Designing a nanobody against a four helix bundle protein

The target is a four helix bundle protein from Hallella.

Target sequence: MTEYNAILEKSKRFAVRIVKLYRYLDKTKVPRALSDQILRSGTSIGANAAEAHLAPSSTDFYCKLGISLKEAKETEYWLYVLHGADFIDGRSYESINDDCVEILKILTAILKNRPNRTGKG

Starting nanobody, numbered sequentially along the chain: QVQLQESGGGLVQAGGSLTLSCAVSGLTSSLYAIGWFRQAPGKEREFVAAITWFSFRGYYTDSVKGRFTISRDNAKNTVFLQMNSLKPEDTAVYYCAANGADGVFFFSRAKGIDYWGQGTQVTVSS

All structures here, and all verdicts on how a swap affects binding, come from computation rather than measurement.

Trial 1. What does F54→I, in the binder's CDR2 loop, do to the starting design?

Result: The swap is predicted to strengthen binding greatly. Phenylalanine lies against target K10, D99, E102 and I103, with a backbone hydrogen bond to K10. Isoleucine keeps all of this and also reaches target R13 and F14, while binder T28 and S29 gain backbone hydrogen bonds to R13. The branched side chain probably fits between these helices better than a flat ring, letting CDR1 settle alongside. This variant becomes the parent sequence, the running best on which new swaps are made.

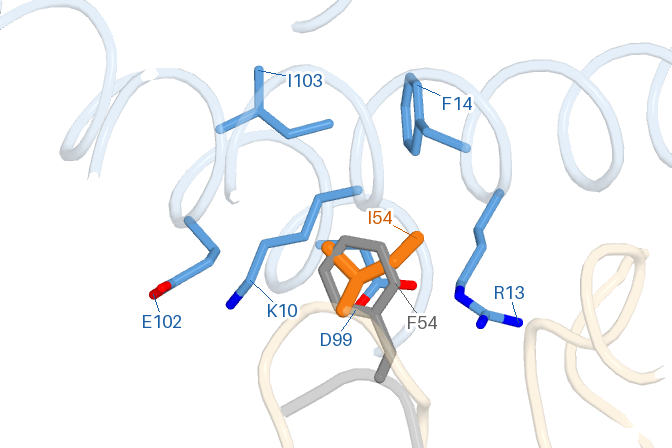
F54→I with target K10, R13, F14, D99, E102 and I103, showing the old side chain in gray, the new one in orange and target residues in blue. The close-ups each come from a single predicted structure, whose polar contacts are dashed; only those that persist from model to model count as bonds in the text.

Trial 2. How does the larger ring of F105→W fare in CDR3?

Result: Computed binding is about unchanged. Phenylalanine rests on target S92 and S95, whereas tryptophan only grazes them. These small polar residues seem to offer little extra surface for a bigger ring. The parent sequence keeps F105.

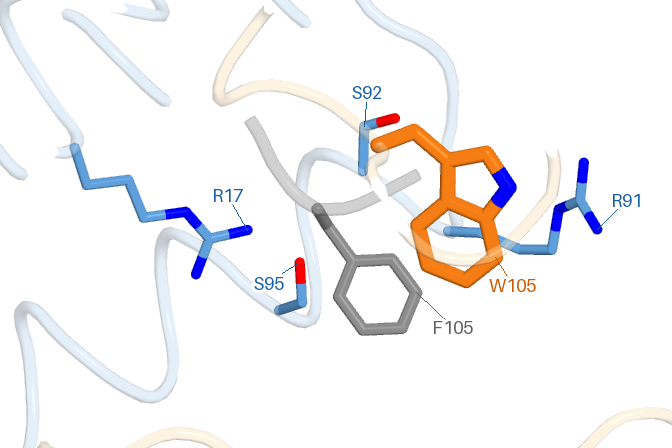
F105→W with target R17, R91, S92 and S95.

Trial 3. What happens when S30→R puts a positive charge in CDR1?

Result: Affinity is expected to stay much the same. Serine and arginine alike make only glancing contact with target R13 and V16, which suggests that the long side chain finds no partner. The swap is not carried forward.

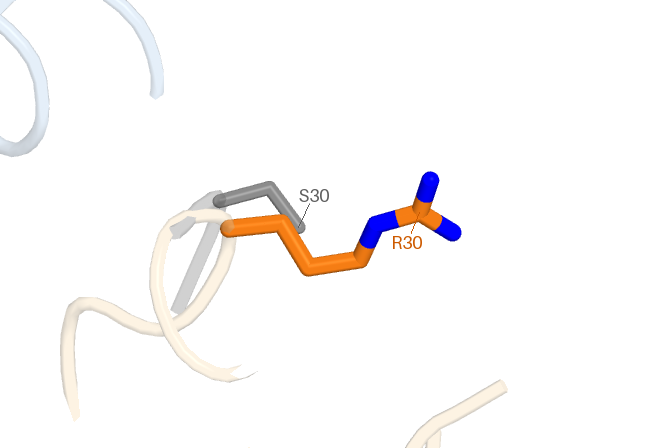
S30→R, with no target residue near enough to be drawn.

Trial 4. What is the effect of Y32→A, also in CDR1?

Result: The calculation strongly disfavors it. Tyrosine lies across target R13, V16, R17 and K20, but alanine has no lasting contact. Binder S29 also loses its backbone bond to target R13, and binder I54 leaves target I103. Arginine and lysine have long hydrocarbon stems, and the ring probably covers these and the valine in a way a methyl group cannot. Y32 stays.

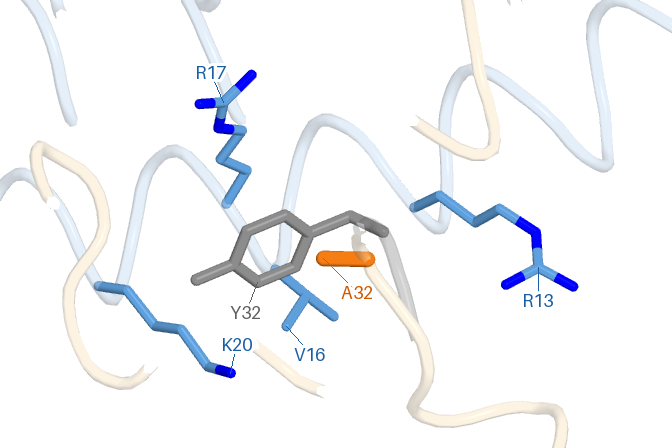
Y32→A with target R13, V16, R17 and K20.

Trial 5. What follows when D102→N removes a negative charge from CDR3?

Result: Computed binding goes down. Both side chains sit against target Y24, but only aspartate forms a salt bridge with target K27. Elsewhere, binder R57 gains a salt bridge to target E94, and binder S29 loses its backbone bond to target R13. Since the two side chains are so alike in shape, the missing charge pair may contribute in this sequence, though the change in CDR1 could matter too. The parent sequence stands.

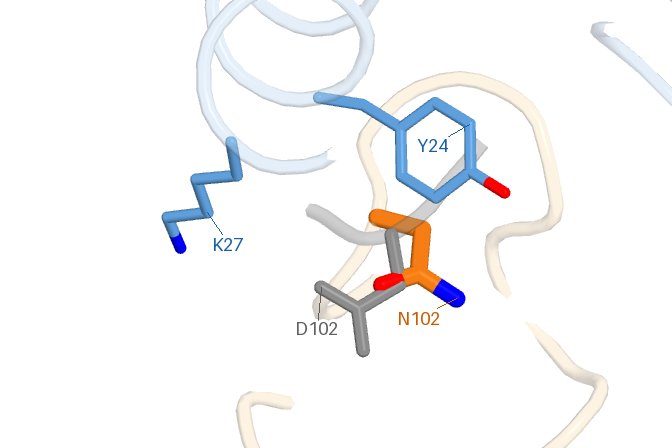
D102→N with target Y24 and K27.

Trial 6. How does the binder respond to Y59→A in CDR2?

Result: The variant is predicted to bind more weakly. Tyrosine leans on target S95 and hydrogen bonds to target D98, and alanine does neither. With no other contacts changing, the loss of the ring and its hydroxyl is the likely cause. Y59 is retained.

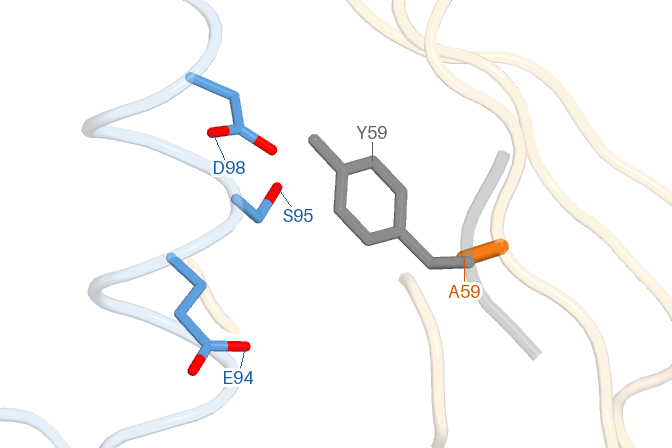
Y59→A with target E94, S95 and D98.

Trial 7. What does an added acid, S55→D, do in CDR2?

Result: This swap is expected to reduce affinity sharply. Serine sits against target D98 and makes backbone and side-chain hydrogen bonds with target D99. Aspartate instead brings a negative charge close to D99, and repulsion plausibly explains why the binder shifts. New contacts appear, including a salt bridge from binder R57 to D99, but binder T28 and L31 lose their backbone bonds to target R13. The swap is dropped.

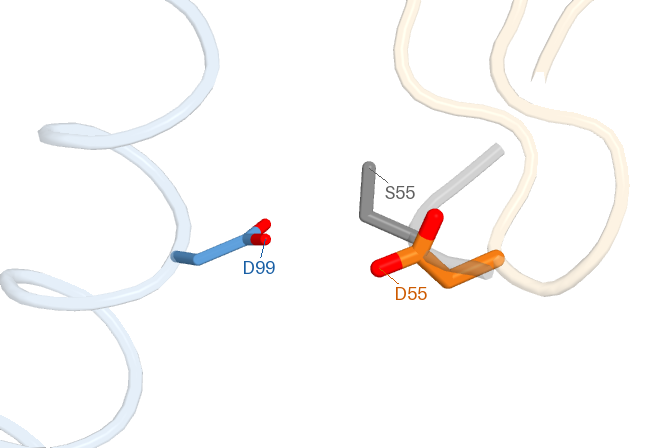
S55→D with target D99, the old binder overlaid on the new pose.

Trial 8. What comes of pairing I54→G in CDR2 with F105→E in CDR3?

Result: The pair is heavily disfavored by the calculation. In the parent sequence, I54 nestles among target K10, R13, F14, D99, E102 and I103, and F105 covers target S92 and S95. The variant cannot be placed reliably on the target, so its contacts are unknown. Glycine would plausibly leave a gap where isoleucine sits, but its effect cannot be separated from that of the glutamate. Neither swap is kept.

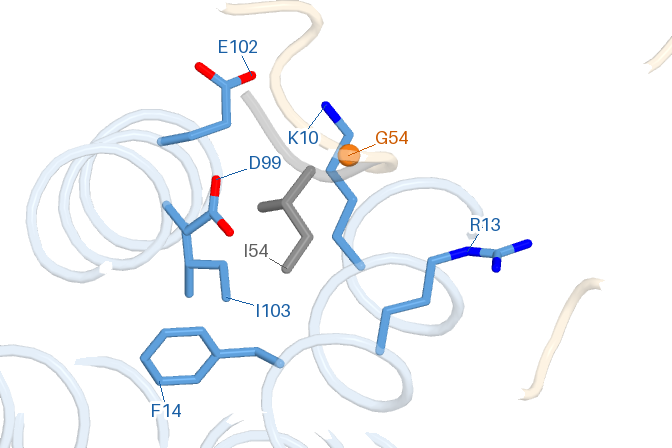
I54→G with target K10, R13, F14, D99, E102 and I103, the variant overlaid on the earlier design's pose.

Trial 9. How do L31→A in CDR1 and G103→I in CDR3 fare together?

Result: Computed binding goes down steeply. Binder L31 has a backbone hydrogen bond to target R13, whereas alanine merely brushes target K20. Position 103 trades a faint contact with target I96 for one with R17. The binder also loses the links from its S29, I54 and D102 to target R13, I103 and K27, respectively. The disturbance thus reaches every binding loop, and either swap could be responsible. The parent sequence is unchanged.

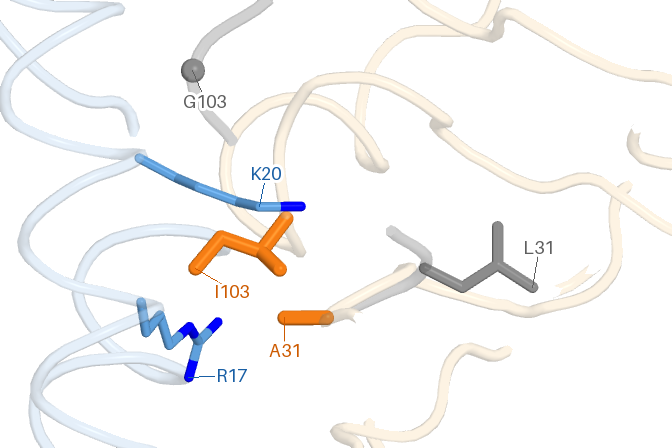
L31→A and G103→I with target R17 and K20, the old binder overlaid on the new pose.

Trial 10. What if F105→W is combined with F106→E in CDR3?

Result: Together they are predicted to weaken binding. Tryptophan keeps the contact with target S92 but not S95, and position 106 goes from skimming target S92 to skimming Y24. Binder S29 loses its backbone bond to target R13. Because F105→W alone is about neutral, suspicion falls on the glutamate or the combination, although the light contacts at 106 do not show why. Both swaps are set aside.

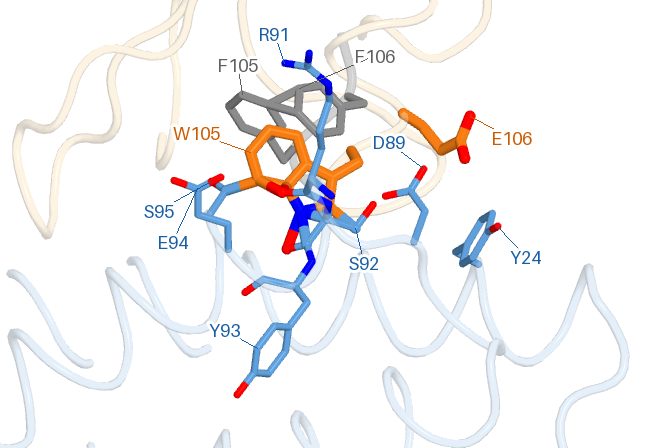
F105→W and F106→E with target residues including Y24, D89, S92, E94 and S95.

Trial 11. What is the effect of I54→Q in CDR2 with G103→F in CDR3?

Result: This variant is predicted to bind far more weakly. Glutamine gives up isoleucine's close fit and only grazes target R13. Phenylalanine 103 makes a backbone hydrogen bond to target R17, where glycine lightly touched I96. The binder shifts, and its Y32 gains hydrogen bonds to target R17, S95 and D99, while its T28, S29 and L31 all lose their backbone bonds to R13. A polar amide may suit the patch around target F14 and I103 poorly, but the added bulk at 103 could also drive the shift. Neither swap is adopted.

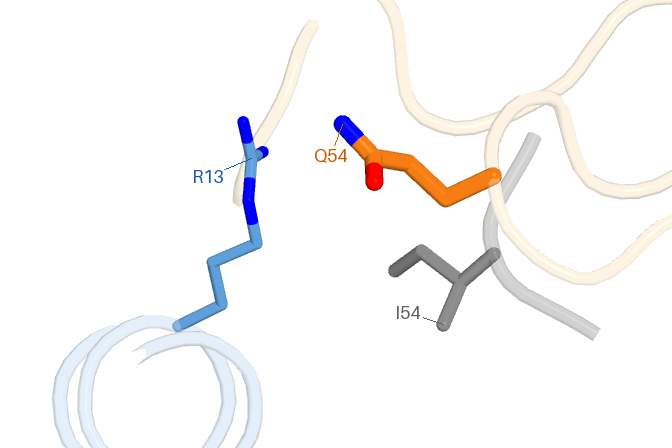
I54→Q with target R13, the old binder overlaid on the new pose.

Trial 12. What happens with S30→D in CDR1 and T52→S in CDR2?

Result: Computed binding goes up. Aspartate 30 rests on target V16, which serine scarcely reached, and its charge may suit this arginine- and lysine-rich helix. Serine 52 keeps threonine's hydrogen bond to target D99 without pressing against that residue. Binder F106 gains contact with target S95, while binder S55 loses its hydrogen bonds to D99, so those appear dispensable here. Neither swap can be credited alone, and both join F54→I in the parent sequence.

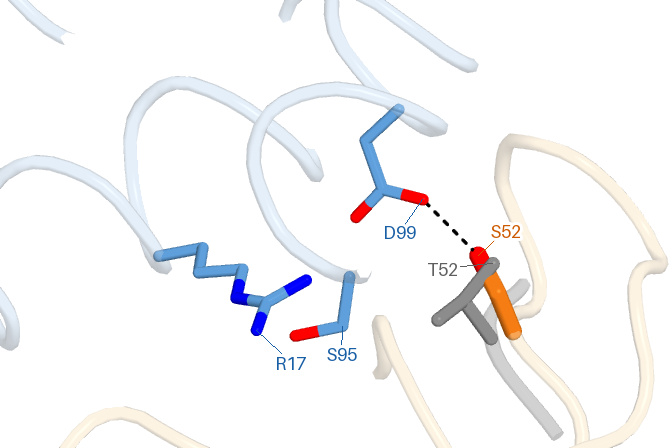
T52→S with target R17, S95 and D99.

Trial 13. How does this parent sequence take an aromatic ring in CDR1, L31→Y?

Result: A large drop in affinity is expected. Leucine makes a backbone hydrogen bond to target R13, but no dependable arrangement emerges for the tyrosine variant. The ring may disturb the loop's shape, though there are no contacts to confirm this. L31 stays.

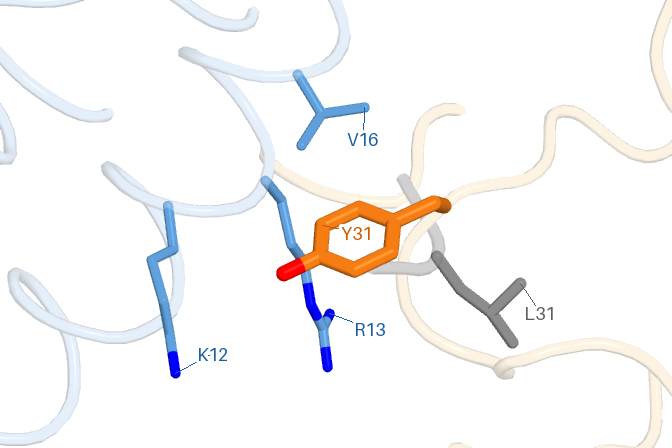
L31→Y with target K12, R13 and V16.

Trial 14. What do L31→I in CDR1 and D102→N in CDR3 do together?

Result: The calculation has no clear preference between this variant and the parent sequence. Isoleucine preserves the backbone bond to target R13, while asparagine exchanges the salt bridge with target K27 for contact with Y24. D102→N alone is disfavored in trial 5, so its cost seems to depend on context: isoleucine may offset it, or the updated parent sequence may tolerate it better. The swaps are not carried forward.

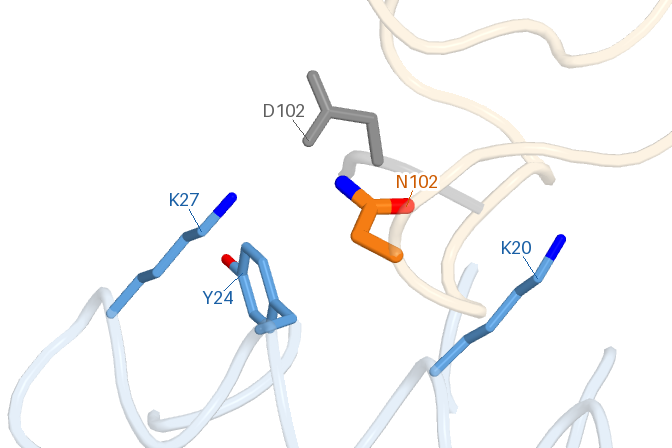
D102→N with target K20, Y24 and K27.

Trial 15. What does a polar side chain, L31→Q, do in CDR1?

Result: It is predicted to weaken binding greatly. Glutamine lies against target V16, and the backbone bond at this position moves from target R13 to K20. Binder T28 loses its bond to R13, and binder Y32 comes away from R13 and V16. New contacts from binder F47 and S108 to target R91 and D89 evidently do not compensate. A branched hydrophobic residue at 31 probably holds CDR1 in shape. The swap is rejected.

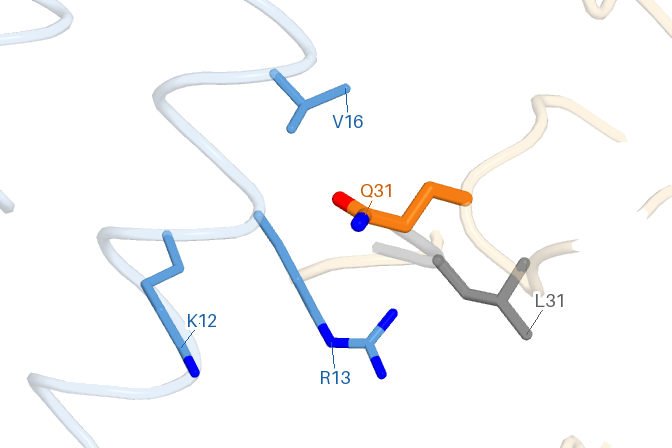
L31→Q with target K12, R13 and V16.

The best design overall comes from trial 12 and carries S30→D, T52→S and F54→I. It is predicted to bind far more tightly than the starting nanobody, and its interface is modelled with confidence.

Final sequence: QVQLQESGGGLVQAGGSLTLSCAVSGLTSDLYAIGWFRQAPGKEREFVAAISWISFRGYYTDSVKGRFTISRDNAKNTVFLQMNSLKPEDTAVYYCAANGADGVFFFSRAKGIDYWGQGTQVTVSS

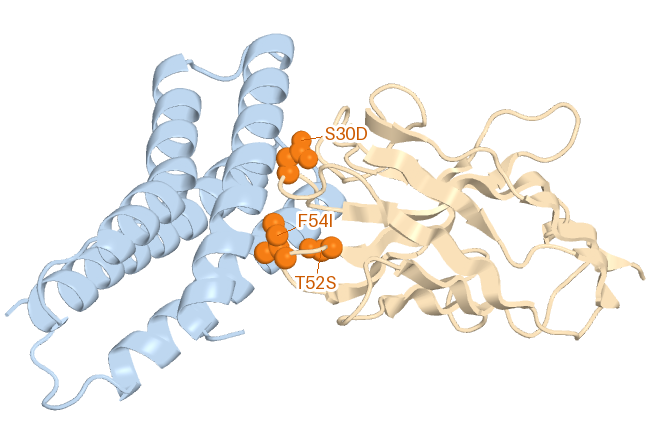
The final complex, with the target in pale blue, the binder in pale orange and the side chains from S30→D, T52→S and F54→I as orange spheres.

Against this target, the predictions favor a branched hydrophobic side chain at binder position 54, with isoleucine fitting beside target F14 and I103. They also favor a CDR1 that makes backbone hydrogen bonds to target R13, apparently supported by leucine or isoleucine at 31. Tyrosine is preferred to alanine both at 32, across target R13 to K20, and at 59, beside target S95 and D98. Aspartate at 30 and serine at 52 are favored as a pair, while aspartate at 102, facing target K27, helps in at least one setting.

The predictions argue against an acid at binder position 55, next to target D99, and against tyrosine or glutamine at 31. Glycine or glutamine at 54, alanine at 31, bulk at 103 and glutamate at 106 are also suspect, though each appears only in a paired swap. Arginine at 30 and tryptophan at 105 bring no computed gain.